# A nanobody around a tyrosine of a Rhodotorula EF-hand protein

A tyrosine at the end of a helix marks this site on an EF-hand domain-containing protein from Rhodotorula. Leucines lie nearby, with acidic residues around the rim. The binder is a nanobody (VHH), and all structures and binding outcomes here are computer predictions, not measurements.

Target: MSDIDKTQVPETTEAAAPDAAPSVLLTEEGELSDKFYEILQTVFLKHAKFPESVADEQDPLKRAKAGSMGRTEMNAFAKATNGSDLPNDQWEELTTYLDVNDNTELTFKGFISLYSLQTENDEAETNKDLEHWGYDPKTLELVSRSTTEEKVEEKAE

Starting nanobody: EVQLVESGGGLVQPGGSLRLSCAASGGKYPVKLFGWFRQAPGKEREFVAAINWSAGKTAYADSVKGRFTISADNSKNTAYLQMNSLKPEDTAVYYCAKMYLFDADDWGQGTLVTVSS

Computed backbone of the complex, before any changes:
């Protein structure tokens, strides 16, 4: 089961609005914006594991392309982003449709595809993930911790 | 919503071949994840194949692996299912779907494939 469960998709009709404004997350062609791609690269680098062959790699994209997220890494990512582990049946389905390596671990390409699909189908869920990672979903800029200290106890906005 | 139209079904003898097409339209973006499913009379709909165009990933049910090939033409927003070495147990209505990950968001009307002597 995906992260959609917490927000209940049929609750709002705002997704039916016409294409009046471009998304900061997707281009007009449906590709990831450069800023969103870089955020996803940063998040993947934080949660993935890496082979020794890239221990000295300084190019973050080359390093990310060598990384992977197995079950352990994905559970840590899911806890950090949504508050709970990813159920087994959701892991099995996710690894069926997304790019994985020979050990059935999610690649960077697979992680990018996950968010491309999620953002196209439920942008509000992606905005919540961005907020949990510390980004303003409207600007994609990292939010200063000093301005949010009092609000952390209630709900990040 | 995305509209999906399947074509290419028909009657074929065992060992024969068919090529199904699924044309998608009406969405904001081209479909990234196509799925093919089938439903035989009295059975539940079952997964056949999927293609994640953006990741270059294909997946197949064990019962069709090696006989069926899924492909997509992103410029035409169209998926294809090449079905070779058809068997009577492949008889079903075949459905195309736009998938999110775990389940379909939009379905086509289905196209009947009958494999019979």
């Amino acid at each position: 089961m995906s992260d959609i469960d917490k927000t209940q998709v049929p609750e709002t009709t705002e997704a039916a609005a016409p294409d009046a404004a471009p998304s900061v997350l997707l281009t007009e062609e449906g590709e990831l914006s450069d800023k969103f791609y870089e955020i996803l690269q940063t998040v993947f680098l934080k949660h993935a594991k890496f082979p020794e062959s890239v221990a000295d790699e300084q190019d973050p994209l080359k390093r990310a392309k060598a990384g992977s997220m197995g079950r352990t890494e994905m559970n840590a990512f899911a806890k950090a982003t949504n508050g709970s582990d990813l159920p087994n049946d959701q892991w099995e389905e996710l690894t069926t449709y997304l790019d994985v390596n020979d050990n059935t671990e999610l690649t960077f390409k697979g992680f990018i595809s996950l968010y491309s699909l999620q953002t196209e189908n439920d942008e509000a869920e992606t905005n919540k993930d961005l907020e949990h990672w510390g980004y303003d979903p409207k600007t994609l800029e990292l939010v200063s911790r000093s301005t949010t200290e009092e609000k952390v106890e209630e709900k990040a906005e | 919503e995305v509209q999906l139209v399947e074509s290419g079904g028909g009657l074929v003898q065992p060992g024969g071949s068919l090529r199904l097409s699924c044309a998608a339209s009406g969405g904001k973006y081209p479909v990234k994840l196509f799925g093919w499913f089938r439903q035989a009379p009295g059975k539940e709909r079952e997964f056949v194949a999927a293609i994640n165009w953006s990741a270059g990933k294909t997946a197949y049910a064990d019962s069709v692996k090696g006989r069926f090939t899924i492909s997509a033409d992103n410029s035409k927003n169209t998926a294809y299912l090449q079905m070779n070495s058809l068997k009577p147990e492949d008889t079903a209505v075949y459905y195309c779907a736009k998938m999110y990950l775990f389940d379909a968001d939009d379905w086509g009307q289905g196209t009947l494939v009958t494999v019979s002597s």

Numbering is sequential along each chain, not an antibody scheme. At the outset, target Tyr97 meets all three nanobody CDR loops and framework Phe47. Each mutant is compared with the parent sequence, the best design so far.

## The acidic loop and the Lys109 edge

Tyr29His, in CDR1, is predicted to leave binding about the same, and the parent stays. The tyrosine packs against target Leu26, Glu29, Gly30 and Glu120. Histidine gives up Leu26 but hydrogen-bonds to Glu120 and the loop backbone, apparently an even trade.

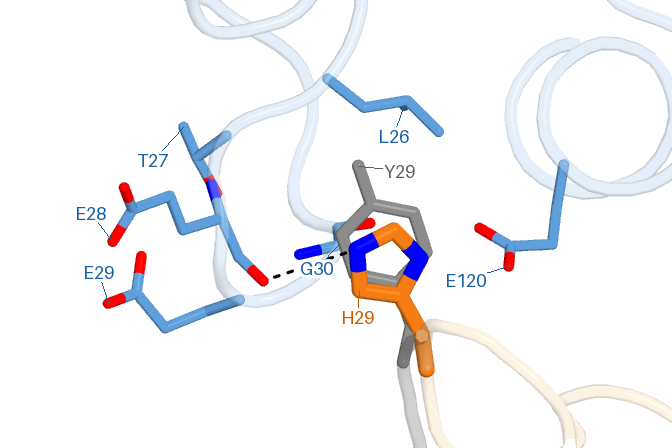
Tyr29His beside target Leu26, Glu29 and Glu120, with the old side chain gray, the new one orange and target residues blue. Dashes in these pictures mark polar contacts in a single prediction; a bond that most other predictions lack is treated as absent in the text.

Ala55Val, in CDR2, is predicted to strengthen binding and is carried forward. Valine keeps alanine's backbone hydrogen bond to target Lys109 and adds packing against Asp99 and Lys109. Its extra methyl groups probably fill spare room.

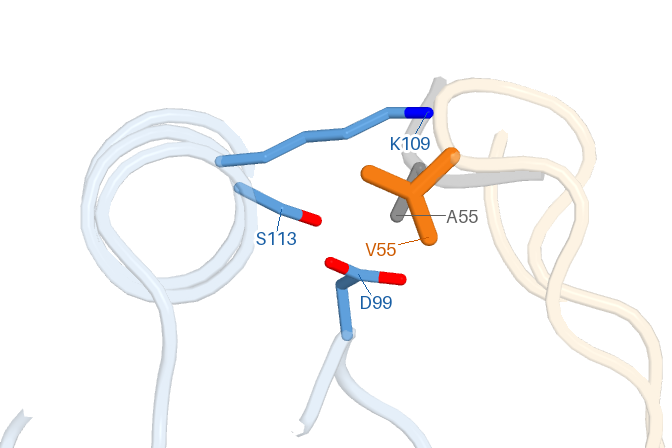
Ala55Val near target Asp99, Lys109 and Ser113.

## The helical face around Tyr97 and Leu117

Val55Ile + Met99Arg + Phe102Arg + Asp103Arg is predicted to weaken binding and is dropped. The CDR3 arginines form salt bridges with target Glu93, Asp129 and Asp122. However, the pose shifts, position 55 loses its hydrogen bond, and Phe102's packing on the helix disappears. The ion pairs seem not to repay these losses.

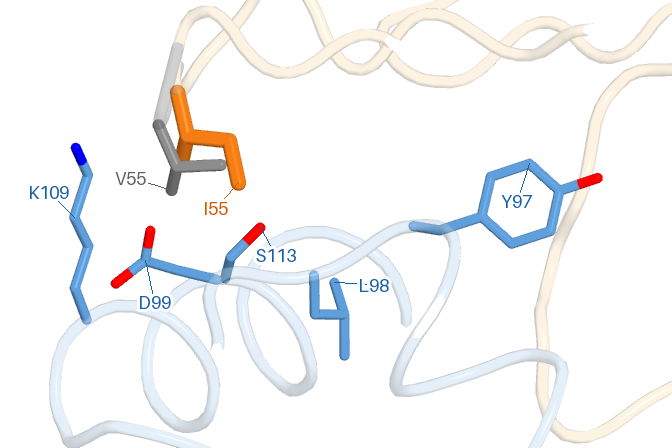
Val55Ile near target Leu98, Asp99 and Lys109.

Leu33Arg, in CDR1, is predicted to weaken binding greatly, leaving no reliable pose. The parent's leucine lies against target Tyr97 and Leu117, a hydrophobic spot that probably cannot accommodate a long, charged side chain.

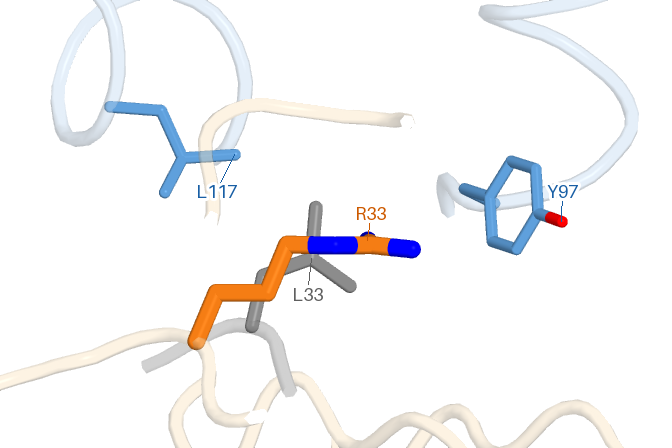
Leu33Arg beside target Tyr97 and Leu117.

Lys32Arg + Ser54Tyr + Tyr100Thr is predicted to weaken binding, so the parent stands. Arginine preserves the salt bridge to target Glu120, and the new tyrosine rests on Ser113. Threonine keeps Asn121 but cannot reach Leu117 or Gln118 as Tyr100 does, which is one possible cost.

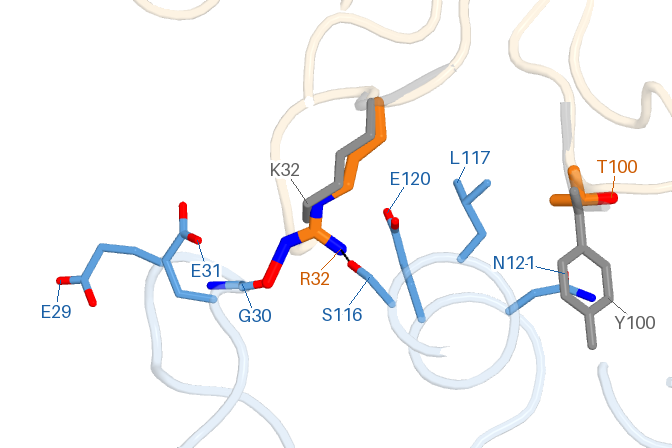
Lys32Arg and Tyr100Thr near target Leu117, Glu120 and Asn121.

Leu33Ala + Lys57Arg + Tyr100Phe + Leu101Ala leaves predicted binding essentially unchanged and is not adopted. Both alanines lose target Leu117, while Phe100 spreads across Leu94, Tyr97, Leu114 and Leu117, perhaps compensating. Arg57 retains lysine's hydrogen bond to the target's Thr95 backbone.

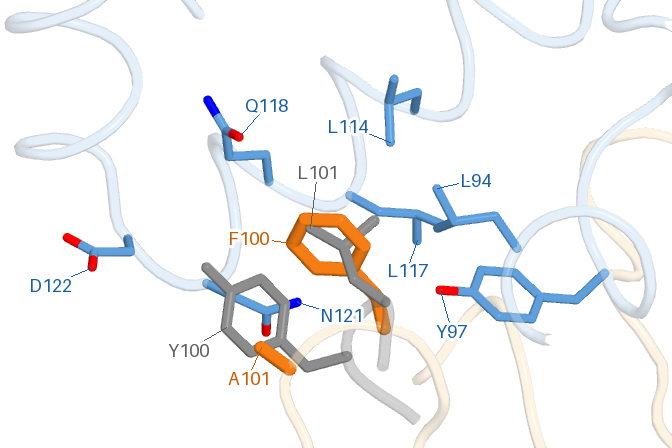
Tyr100Phe and Leu101Ala near target Leu94, Tyr97, Leu114 and Leu117.

Met99Ile + Leu101Val + Phe102Gln is predicted to strengthen binding and becomes the parent. In a shifted pose, Ile99 stays on target Tyr97, and position 101 moves from Leu114 and Leu117 to Glu93 and Tyr97. Where phenylalanine only packs, Gln102 hydrogen-bonds to target Gln90 and, through its backbone, Glu93. The three contributions cannot be separated here.

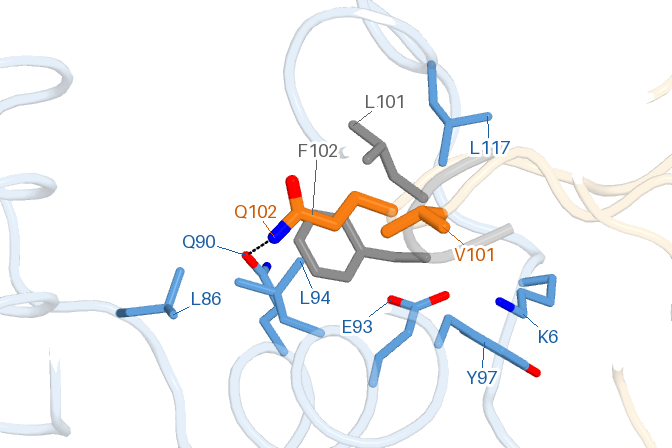
Leu101Val and Phe102Gln near target Gln90, Glu93 and Tyr97.

## The polar rim

Lys32Thr + Lys57Met + Ala104Asp is predicted to weaken binding sharply, with no dependable pose. In the parent, Lys32 pairs with target Glu120, Lys57 hydrogen-bonds to the backbone of Thr95 and Leu98, and Ala104 only grazes the target. Removing two positive charges and adding a negative one probably suits this acidic surface poorly.

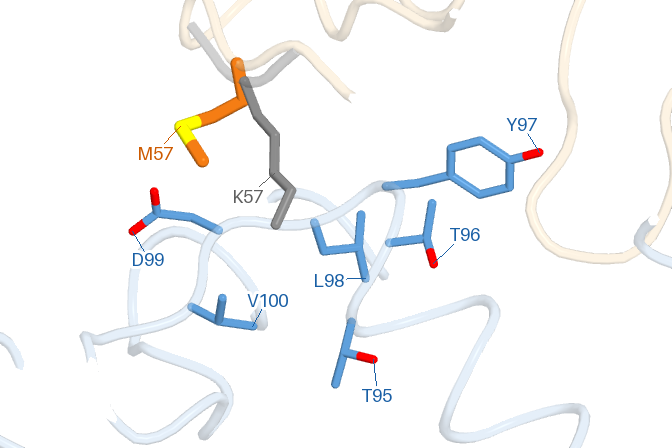
Lys57Met, overlaid on the parent pose, near target Thr95, Leu98 and Asp99.

Tyr29Phe + Asp103Asn + Ala104His also brings a large predicted loss, and no trustworthy complex emerges. Position 29 loses its hydroxyl beside target Glu29 and Glu120, while the other two positions scarcely touch the target in the parent. These contacts do not explain so large an effect.

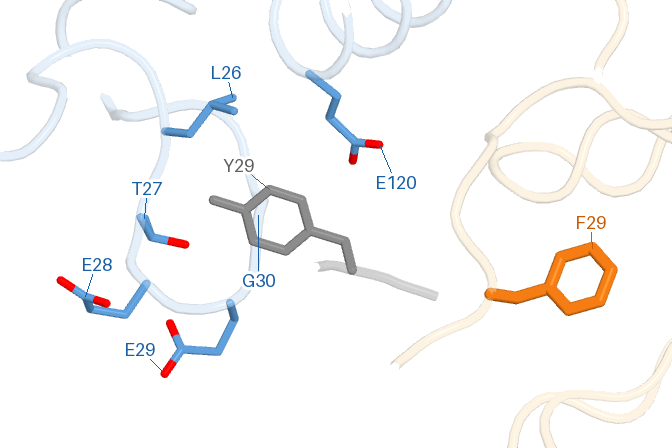
Tyr29Phe, overlaid on the parent pose, near target Glu29, Gly30 and Glu120.

Asn52Gln + Val55Gly + Ala59Asp is predicted to weaken binding severely and yields no credible pose. The parent's Asn52 bridges target Ser113 and the Tyr97 backbone, a geometry that a longer amide may miss. Glycine removes valine's packing, and aspartate brings charge near target Thr96. Any of these could contribute.

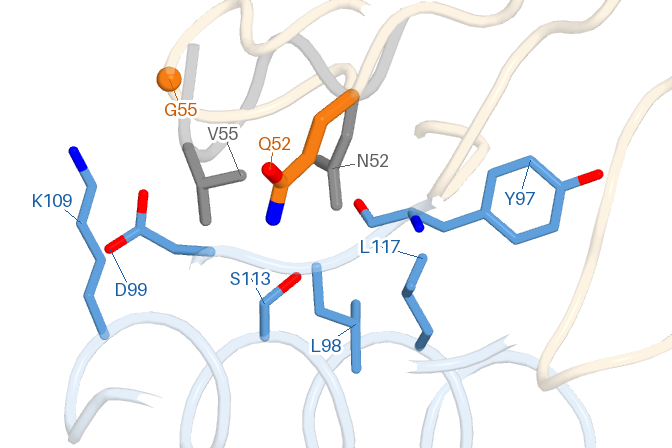
Asn52Gln and Val55Gly, overlaid on the parent pose, near target Tyr97, Lys109 and Ser113.

## Side-chain shape along CDR2 and CDR3

Val55Leu is predicted to weaken binding, so valine stays. Leucine adds target Leu98 and Ser113 to valine's packing partners, but the Lys109 hydrogen bond disappears, as does the distant bond from binder Gln102 to target Gln90. The position seems to have a size limit.

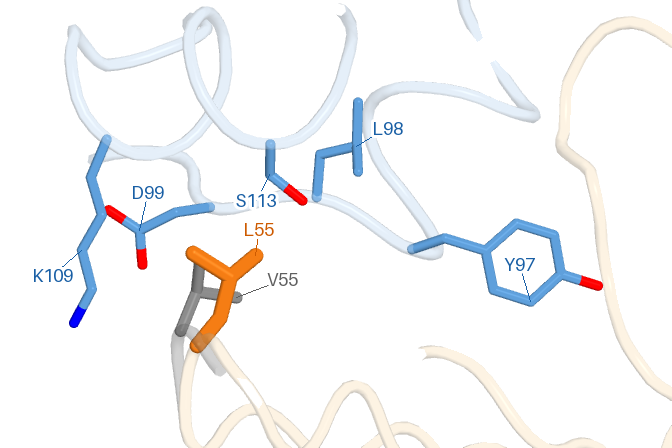
Val55Leu near target Leu98, Asp99, Lys109 and Ser113.

Ile99Met is predicted to weaken binding greatly and is rejected. Both residues touch target Tyr97, but with methionine the pose shifts and binder Val101 loses Glu93 and Tyr97. The stiffer, branched isoleucine may hold this version of CDR3 in place.

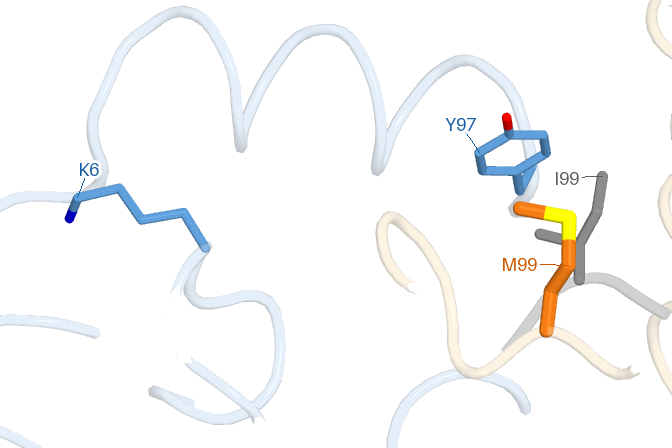
Ile99Met with target Lys6 and Tyr97.

Trp53Thr + Ser54Asp + Val101Leu + Asp105Asn is predicted to strengthen binding, and all four substitutions are kept. Leu101 extends valine's contacts to target Leu98 and Leu117, while Asp54 gains a hydrogen bond to Ser116. Position 105 lets go of target Lys6, and position 53 has no lasting contact either way. Fuller packing and the new bond are plausible causes, though neither is isolated.

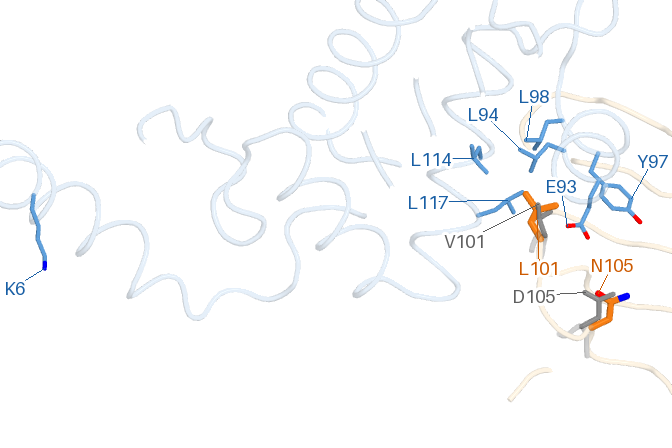
Val101Leu and Asp105Asn with target Lys6, Tyr97, Leu98 and Leu117.

Gln102Met makes little predicted difference to binding, and glutamine remains. Methionine keeps the packing on target Gln90 and the backbone hydrogen bond to Glu93, and adds Leu94. The amide therefore seems dispensable.

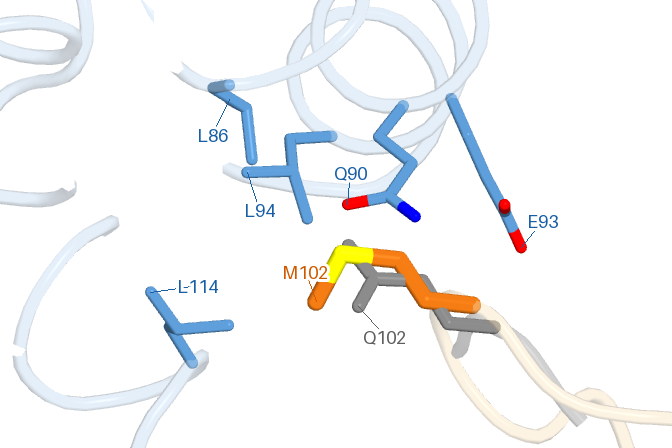
Gln102Met near target Gln90, Glu93 and Leu94.

## Across the site, from Asp99 to Glu120

Lys57Glu is predicted to weaken binding sharply and is discarded. Glutamate cannot donate lysine's hydrogen bonds to the target backbone at Thr95 and Leu98, and it sits near Asp99, where repulsion is likely. The pose shifts, and binder Asn52 and Val55 each lose a hydrogen bond.

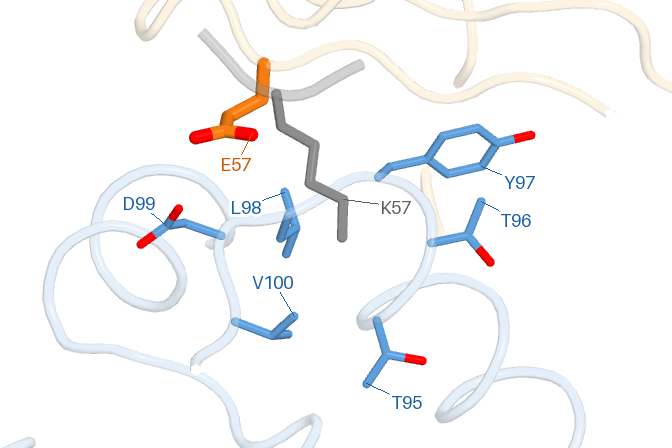
Lys57Glu near target Thr95, Leu98 and Asp99.

Leu33Val + Ile99Tyr + Leu101Asp + Asp103Tyr causes a large predicted loss of binding, with no convincing pose. Three side chains that pack on target Tyr97 change together, and Asp103, which hydrogen-bonds to target Asn121, is replaced. Aspartate among the target's leucines and beside Glu93 is one likely liability.

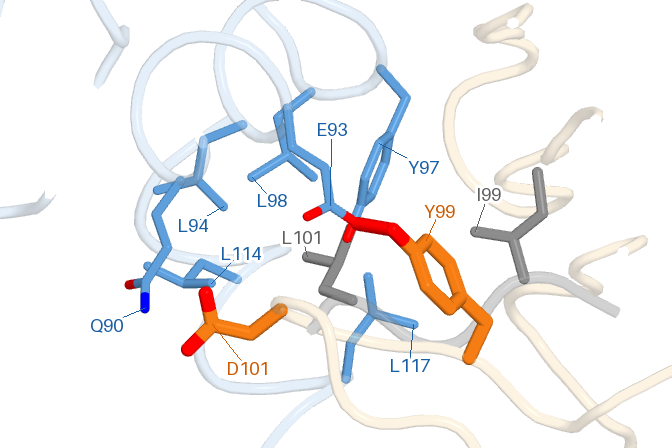
Leu101Asp and Ile99Tyr near target Glu93, Tyr97 and Leu117.

Tyr29Met is predicted to weaken binding greatly, so tyrosine stays. Methionine keeps target Leu26, Gly30 and Glu120 but loses Glu29, and binder Asp54 loses its bond to Ser116. Since histidine is tolerated in an earlier parent, a ring with a polar group may be what fits here.

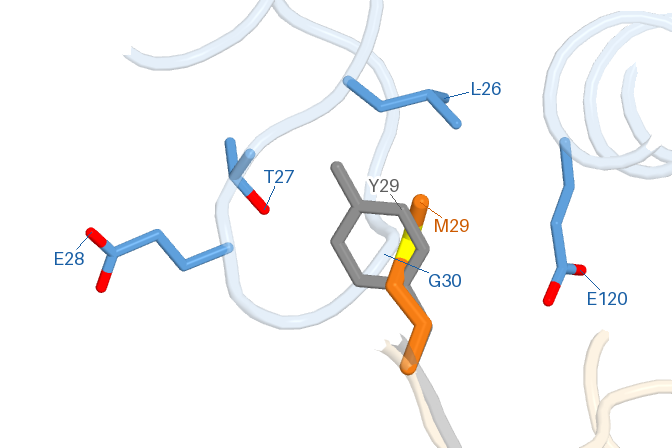
Tyr29Met near target Leu26, Gly30 and Glu120, with the parent overlaid on the mutant pose.

Tyr29Asn + Lys57Gln + Ala59His + Tyr100Gln is also predicted to weaken binding greatly and is set aside. Asn29 retains only target Glu120, Gln57 loses lysine's hydrogen bonds, and Gln100 merely brushes Asn121. His59 gains bonds to the target backbone at Thr96 and Tyr97, apparently too little to compensate.

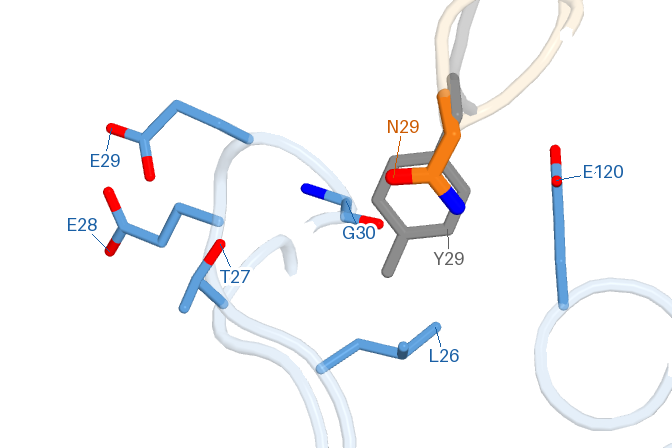
Tyr29Asn near target Leu26, Glu29 and Glu120.

## The whole interface

The best design carries Trp53Thr + Ser54Asp + Ala55Val + Met99Ile + Phe102Gln + Asp105Asn, with Leu101 restored. It is predicted to bind far more strongly than the starting nanobody, through a confidently modelled interface.

Final nanobody: EVQLVESGGGLVQPGGSLRLSCAASGGKYPVKLFGWFRQAPGKEREFVAAINTDVGKTAYADSVKGRFTISADNSKNTAYLQMNSLKPEDTAVYYCAKIYLQDANDWGQGTLVTVSS

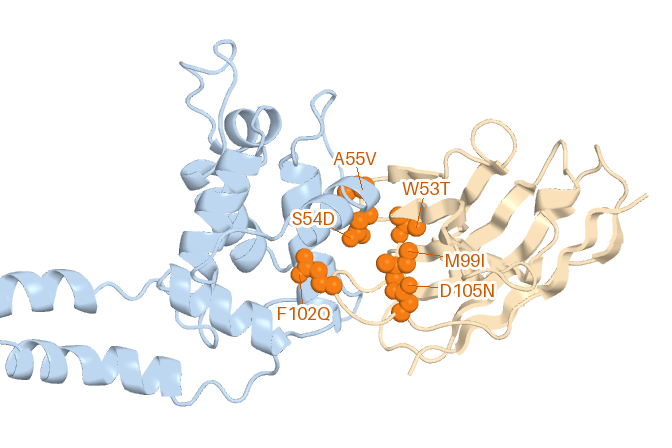
The final complex, with the target pale blue, the binder pale orange and side chains that differ from the start as orange spheres.

The predictions favor a hydrophobic cover for target Tyr97, built from binder Leu33, Phe47, Ala50, Ile99 and Leu101, with the two leucines also reaching Leu117. Around it, they favor positive side chains at binder position 32, facing target Glu120, and at 57, facing the backbone beside Asp99. Binder Asn52 and Asp54 supply hydrogen bonds to the target's Ser113 and Ser116. Position 29 does best with tyrosine or histidine, 55 with compact valine, and 102 with either glutamine or methionine.

The predictions disfavor charge within the hydrophobic cover, an acid at 57, leucine at 55, and methionine at 29 or, in the remodelled CDR3, at 99. Extra salt bridges or contacts offer no predicted gain in mutants that disturb this arrangement.